The surface covered by the binder ran from a helix, across an edge strand, to a few neighboring loops on the target, a DUF1203 domain-containing protein from Gammaproteobacteria. The binder was a nanobody, and both chains are numbered sequentially.

Target sequence: MQAYDAVDQIPESMRICLLSLRAFTDDGMMLNADVVDGIAIEPVVTRMFADSEISYIHVHNAKQGCYSGRIDRA

Starting nanobody: QVQLVETGGGLVQAGGSLRLSCATSGFIDSDDTLGWYRQAPGKERELVASIIPGKFIFYADSVKGRFTISRDNAKNTISLEMNSLKPDDTAVYYCNIRSFSGGFTENWGQGTQVTVSS

The two are predicted to dock like this:
């Protein structure tokens, strides 16, 4: 799937960031994990959080230069 | 189509605070992903904070606990509150909207400079 029209100012070439997602309960038990293309992260995050036991997701990049951080329920 | 304008940048001393604001020319859909990115000289652009559909929020490890992303639907604005600023936070900050209705599109603002001096 290609973001053909993302040309507003800075071309985001279709630079693919492979992201490791690890989903945890609030007491730190990992219940799910996946590797996802950064362009397609939204549906995977939604699917993981559909499990009400999941409290947060750690995001780690496969390469330097991609984002690394944490997704929480707001 | 959608235009994004960042404001609130400037020069601040380490330990200080700034609030960035991003005004959008159109409505922000509840299914849009909203983000703040930054790019320091000589470095790649990195995602700093994002509001993901479904009321999920991302923060990069480097800013967690210090930065807060928020949105105001009535004003069609996206904000980034930045506290406890460090010289390493010096960068051009860009707001971003990823929209999925009618196919994937991505829109960027022109950026606002944040400079943190020691």
């Amino acid at each position: 799937m290609q973001a053909y029209d993302a040309v507003d100012q800075i071309p985001e070439s279709m630079r693919i960031c492979l992201l490791s997602l690890r989903a945890f309960t609030d007491d730190g038990m990992m219940l799910n994990a996946d590797v996802v293309d950064g362009i397609a992260i939204e549906p995977v995050v939604t699917r993981m959080f559909a499990d009400s036991e999941i409290s947060y997701i750690h995001v780690h990049n496969a390469k330097q230069g991609c984002y690394s951080g944490r997704i929480d329920r707001a | 189509q959608v235009q994004l304008v960042e404001t609130g940048g400037g020069l601040v001393q380490a330990g200080g605070s700034l609030r960035l604001s991003c005004a959008t020319s159109g409505f922000i859909d509840s299914d849009d992903t909203l983000g703040w990115y930054r790019q320091a000289p000589g470095k790649e652009r990195e995602l700093v904070a994002s509001i993901i559909p479904g009321k999920f929020i991302f923060y990069a490890d480097s800013v967690k606990g210090r930065f807060t992303i928020s949105r105001d639907n009535a004003k069609n604005t996206i904000s980034l509150e930045m506290n406890s600023l460090k010289p390493d936070d010096t960068a051009v900050y860009y707001c971003n909207i990823r929209s999925f209705s009618g196919g994937f599109t991505e829109n960027w603002g022109q950026g606002t400079q944040v400079t943190v001096s020691s």

All structures and outcomes here came from computational prediction, and real binding may differ.

At the start, the nanobody's CDR2 lay along the target's strand, making backbone hydrogen bonds to Arg70, Asp72 and Ala74. Its Phe56 rested on the target's Val45, Phe49 and Arg73, while Thr33 of CDR1 and Arg98 and Phe100 of CDR3 gathered around the target's Glu42. Each round mutated the template, meaning the best design so far, which began as this nanobody.

In round 1, variant F56P+F58V showed a large predicted loss in affinity. Both CDR2 rings had lain against the target, Phe58 on Val59, Tyr67 and the strand from Gly69 to Ile71. No reliable complex emerged without them. Smaller side chains probably left hydrophobic surface uncovered, and proline may have distorted the strand pairing.

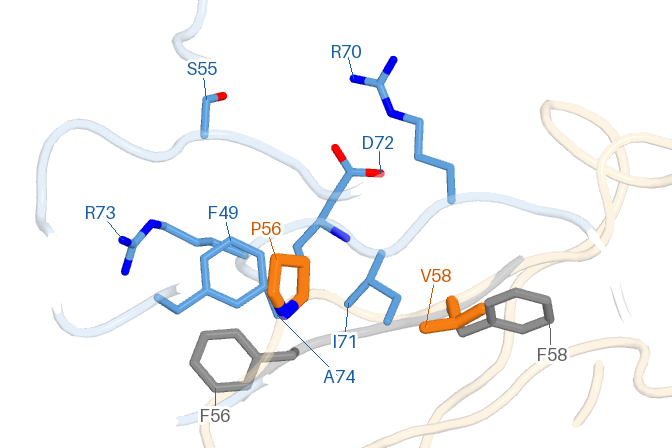
F56P+F58V laid onto the earlier pose near the target's Phe49, Arg70 and Ile71, with old side chains gray, new ones orange and target residues blue. Dashes in these pictures mark polar contacts in a single prediction; some don't hold up in repeat predictions, and the text doesn't count them.

With P53N+K55R in place in round 2, the binder was predicted to outbind the template. In CDR2, Pro53 had only grazed the target's Glu42 and Thr46, whereas Asn53 packed against Glu42. Arg55 kept the backbone bond to the target's Ala74 and added a hydrogen bond to Thr46. The binder's Ile52 and Phe56 also gained helix contacts, suggesting a closer fit. This variant became the template.

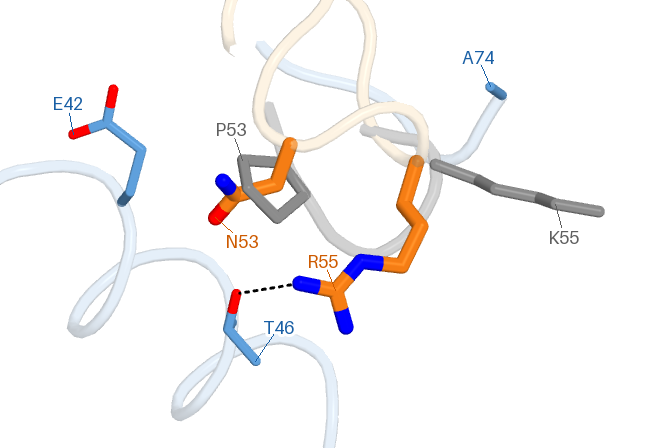
P53N+K55R beside the target's Glu42, Thr46 and Ala74.

The computed verdict on F56G+I57V, in round 3, was sharply reduced binding. Ile57 had bonded through its backbone to the target's Asp72 and leaned on Ala74. The variant had no dependable placement. Valine was a modest trim, so stripping the Phe56 ring from the helix seemed the likelier cause.

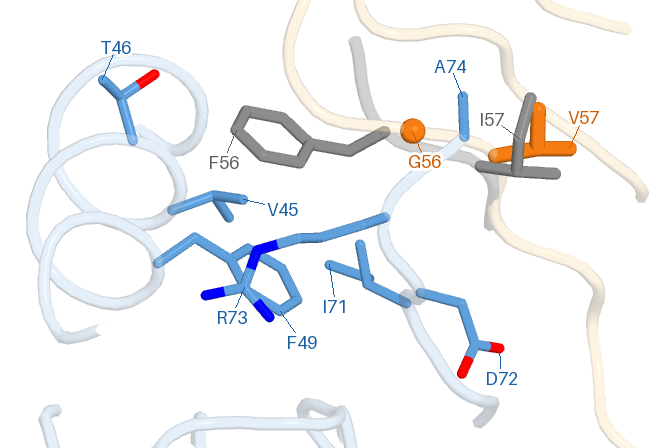
F56G+I57V laid onto the earlier pose near the target's Val45, Phe49 and Asp72.

Round 4 brought R55Y+G103P, and predicted binding went far down, with no trustworthy pose. Tyrosine replaced the arginine that had reached the target's Thr46. Gly103 in CDR3 had made no lasting contact, but proline there could have restricted the loop's shape.

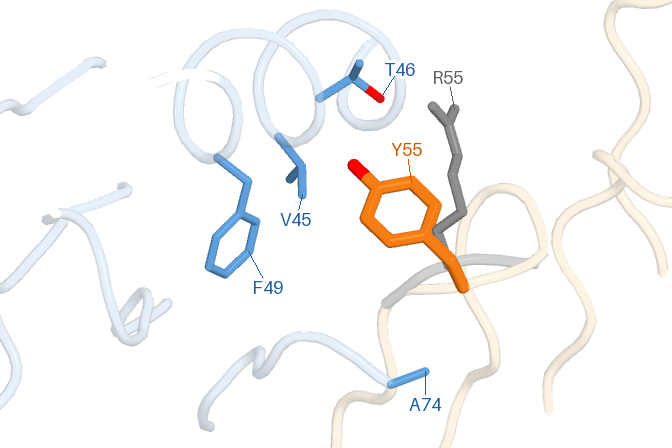
R55Y laid onto the earlier pose near the target's Thr46, Phe49 and Ala74.

Variant F56V+Y59D, in round 5, suffered a large loss in expected affinity and could not be placed with confidence. Valine was probably too short to cover the helix as Phe56 had. Tyr59 in CDR2 had held the target's Arg70 through its backbone, and aspartate, a poor strand former, may have disturbed that pairing.

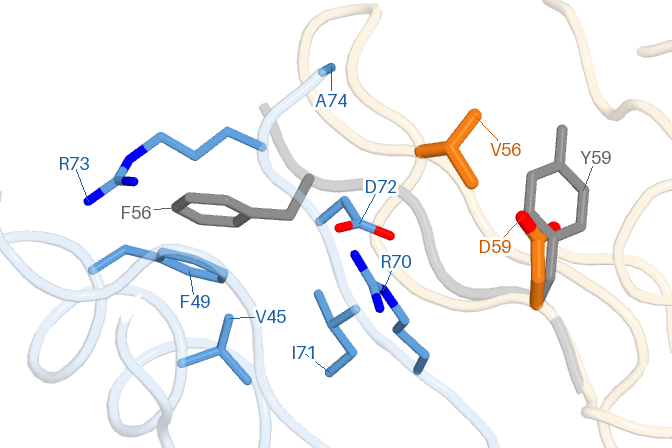
F56V+Y59D laid onto the earlier pose near the target's Val45, Phe49 and Arg70.

With F58L+Y59E in round 6, the modelled binder appeared to outperform the template. Phe58 had spread over the target's Val59, Ser68, Gly69 and Ile71, while Leu58 touched only Ile71. Glu59 kept the backbone bond to the target's Arg70, and the binder's Lys64 no longer sat near that like charge. In the framework, Leu47 gained a backbone bond to the target's Tyr67, and Ala60 packed on it. Better seating and less repulsion may have outweighed the lost ring. Both mutations were carried forward.

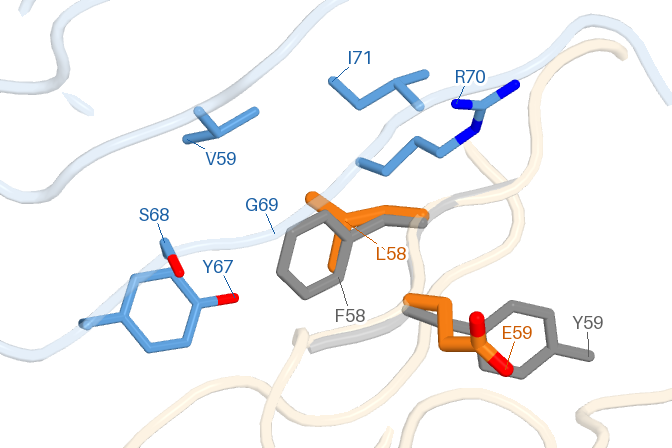
F58L+Y59E beside the target's Val59, Tyr67, Arg70 and Ile71.

For N53Q+R98F, in round 7, the predicted verdict was improved binding. Gln53 stayed against the target's Glu42. Arg98 had formed a salt bridge with Glu42 and a hydrogen bond to the backbone of the target's Gly38; Phe98 instead packed on Arg15 and Ile39. The binder's Ile52 left Glu42, but framework residues Tyr37 and Arg45 engaged the target's Glu12 to Met14. An exposed salt bridge competes with water, so burying a ring may have been worth more. This became the template.

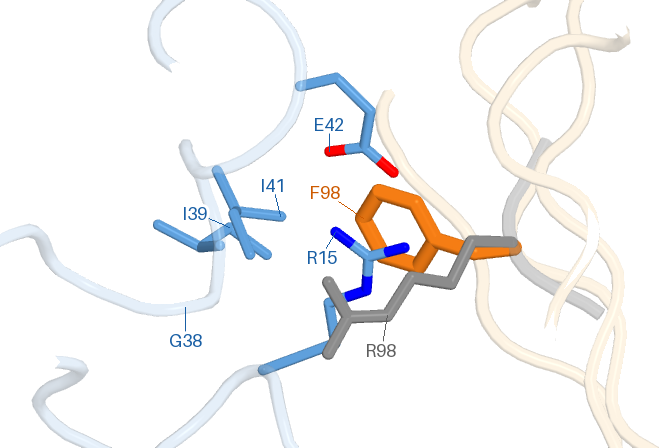
R98F beside the target's Arg15, Gly38, Ile39 and Glu42.

Round 8 tested Q53K+E106Y, and computed binding fell steeply. Gln53 had lain against the target's Glu42, and Glu106 in CDR3 by now made a hydrogen bond to the target's Ser13. Lysine looked suited to the nearby acid, yet no credible pose appeared, and the contacts did not reveal which mutation was responsible.

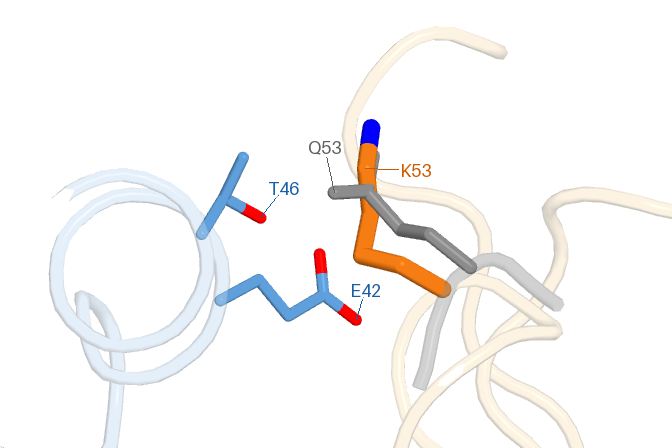
Q53K beside the target's Glu42 and Thr46.

In round 9, variant G54R+L58R gave a large predicted drop in affinity and no settled complex. Gly54 in CDR2 had merely brushed the target's Ala74, while Leu58 had packed on Ile71. Putting a charged group on that hydrophobic spot was probably costly.

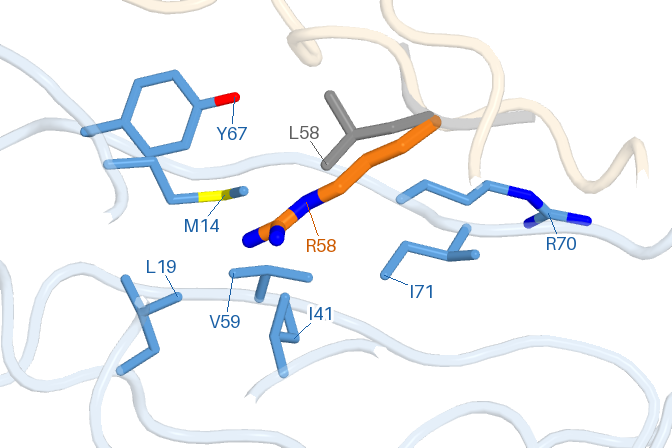
L58R laid onto the earlier pose near the target's Val59, Tyr67 and Ile71.

With I57V+E106Q in round 10, the binder was expected to fall far short of the template. Val57 kept isoleucine's contacts with the target's Asp72 and Ala74. Gln106, however, bonded to the target's Glu12 instead of Ser13. The binder's Tyr37 also moved to Glu12, giving up Ser13 and Met14, and Trp108 lost Ser13, although Arg45 gained a backbone bond to it. This rearrangement pointed toward position 106, without isolating it.

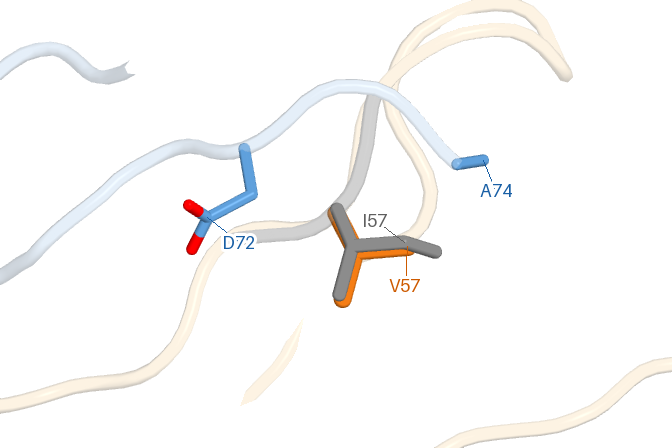
I57V beside the target's Asp72 and Ala74.

The modelled verdict on L58F+F98R, which restored two starting residues in round 11, was much weaker binding. Phe58 again spread widely along the target's strand, and Arg98 recovered the salt bridge to Glu42. But the binder's Tyr37 let go of the target's Ser13 and Met14, and its Glu46 left Tyr67. Richer contacts at the mutated sites apparently did not make up for that looser framework fit.

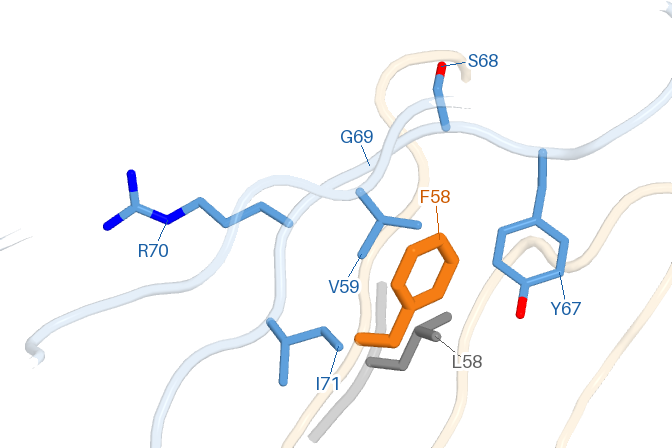
L58F beside the target's Val59, Tyr67, Gly69 and Ile71.

Under L58R+E106D, in round 12, predicted binding went down heavily. The binder adopted a different pose, in which Asp106 still bonded to the target's Ser13 and also touched Pro11. Arg58 found no steady partner to replace leucine's contact with the target's Ile71, again suggesting that charge was unwelcome there.

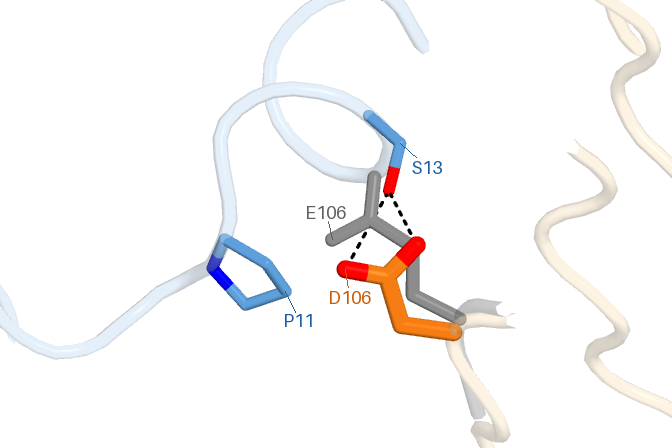
E106D with the old binder laid onto the new pose, near the target's Pro11 and Ser13.

Variant T33I+R55S, in round 13, showed a severe loss in computed affinity, with no reliable placement. Thr33 had made a hydrogen bond to the target's Glu42, which isoleucine's side chain could not supply. Arg55 by then held only the backbone bond to the target's Ala74, so losing the threonine hydroxyl seemed the more plausible cause.

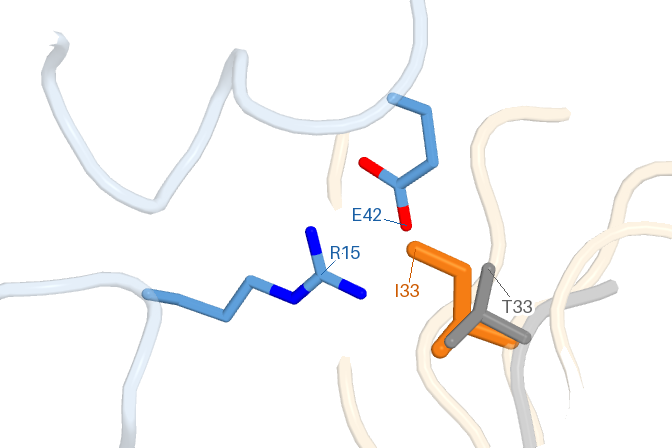
T33I laid onto the earlier pose near the target's Arg15 and Glu42.

With T33L+F98L in round 14, the binder was predicted to underperform the template by a wide margin, and its position was uncertain. Leucine at 33 again removed the hydroxyl facing the target's Glu42. At 98 it offered less flat surface than phenylalanine had laid on the target's Arg15 and Ile39. Either could have mattered.

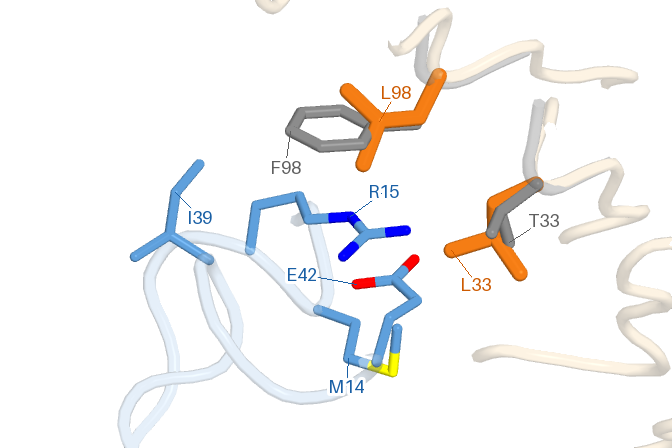
T33L+F98L laid onto the earlier pose near the target's Arg15, Ile39 and Glu42.

The expected verdict on F56I+L58A, in round 15, was greatly reduced binding. Phe56 had covered the target's Val45, Thr46, Phe49, Ile71 and Arg73, with Leu58 also on Ile71. The binder shifted to another pose, where Ile56 had no stable contact and Ala58 only grazed the target's Ile39. Together the two larger side chains had apparently anchored CDR2.

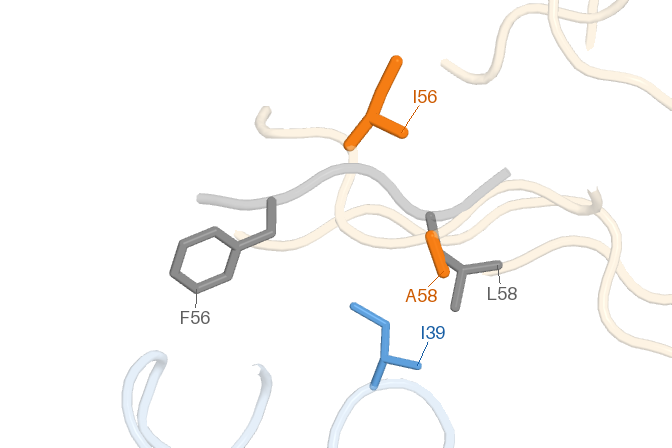
F56I+L58A with the old binder laid onto the new pose, near the target's Ile39.

Round 16 introduced F100G+E106L, and modelled binding dropped a long way. Glycine removed the ring that had packed on the target's Glu42, and leucine could not reproduce the side-chain hydrogen bond to Ser13. With both CDR3 contacts given up, no convincing complex formed.

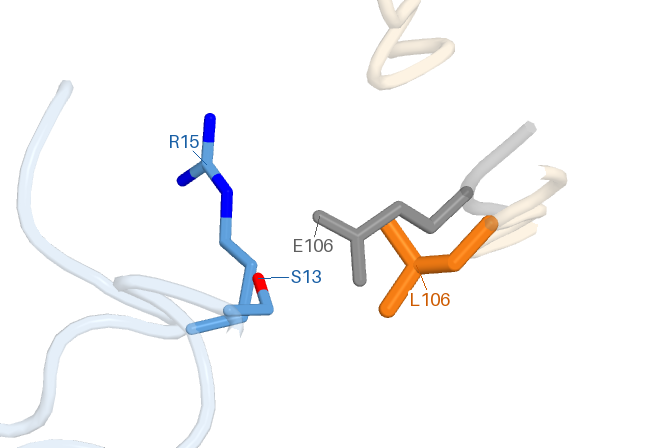
E106L laid onto the earlier pose near the target's Ser13 and Arg15.

In round 17, variant Q53Y+F56W produced a large predicted loss in affinity and no dependable pose. Both mutations added bulk where CDR2 already met the target's helix, at Glu42 and around Val45 and Phe49. Crowding was a reasonable explanation.

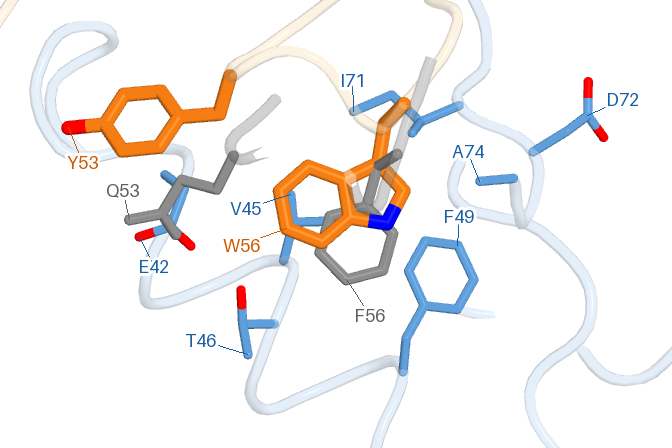
Q53Y+F56W beside the target's Glu42, Val45, Thr46 and Phe49.

With F56W+E106G in round 18, computed binding lay far below the template's, again without a clear placement. Glycine gave up the bond to the target's Ser13. Tryptophan may have been too large for the site between the target's Phe49 and Ile71, though it was never tested alone.

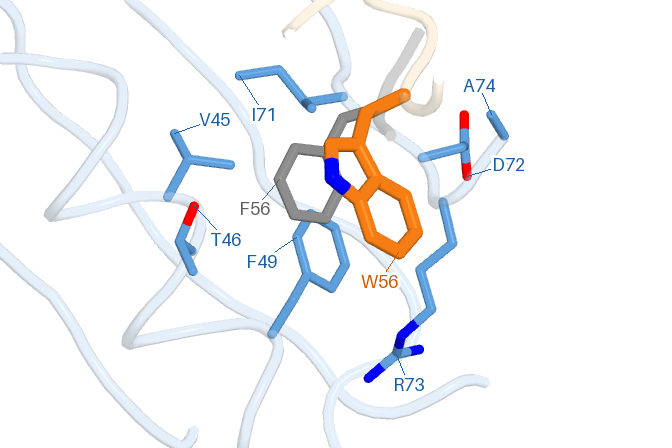
F56W laid onto the earlier pose near the target's Val45, Phe49 and Ile71.

For G54S+R55A, in round 19, the predicted verdict was essentially unchanged binding. Ser54 brushed the target's Ala74 as glycine had, and Ala55 kept the backbone bond to it. The long arginine side chain therefore seemed dispensable at this stage. The template was retained.

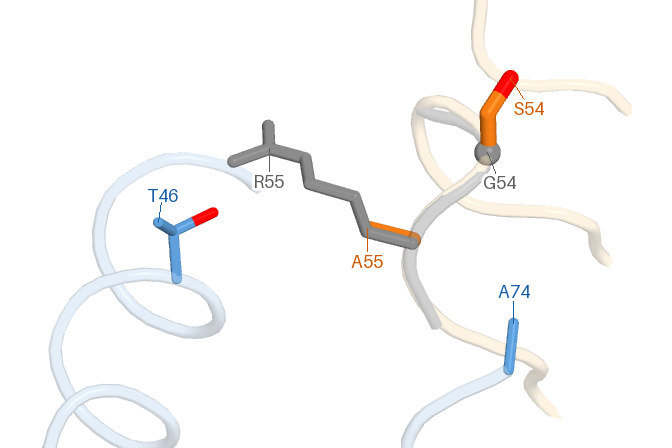
G54S+R55A beside the target's Thr46 and Ala74.

The best design was the one from round 7, carrying P53Q+K55R+F58L+Y59E+R98F relative to the start. It was predicted to bind far better than the starting nanobody, with a confidently modelled interface.

Final nanobody: QVQLVETGGGLVQAGGSLRLSCATSGFIDSDDTLGWYRQAPGKERELVASIIQGRFILEADSVKGRFTISRDNAKNTISLEMNSLKPDDTAVYYCNIFSFSGGFTENWGQGTQVTVSS

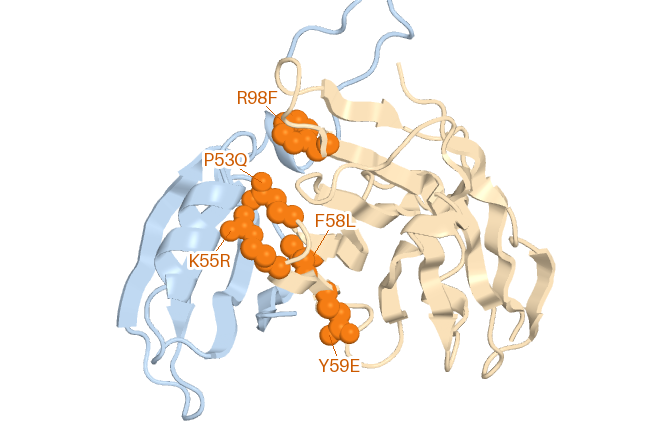
The final complex, with the target pale blue, the binder pale orange and side chains that differ from the start as orange spheres.

Because mutations always came in pairs, the preferences at single positions remained inferences. The predictions favored a CDR2 paired by its backbone with the target's strand, through binder positions 55, 57 and 59, extended by Asp61 at the target's Ser68. They favored phenylalanine at 56, between the target's helix and Ile71, and leucine at 58 on Ile71, accompanied by glutamate at 59. Positions 54 and 55 tolerated serine and alanine together.

Around the target's Glu42, the favored binder offered a hydroxyl at 33, an amide at 53 and a ring at 100. Phenylalanine at 98 covered the target's Arg15 and Ile39, while Glu106, Tyr37 and Trp108 held the loop at the target's Ser13. The predictions argued against pairs that made position 56 smaller or larger, put arginine or a very small side chain at 58, placed an aliphatic residue at 33, or replaced Glu106. They also argued against choosing a residue simply because it offered a salt bridge or a wider local footprint.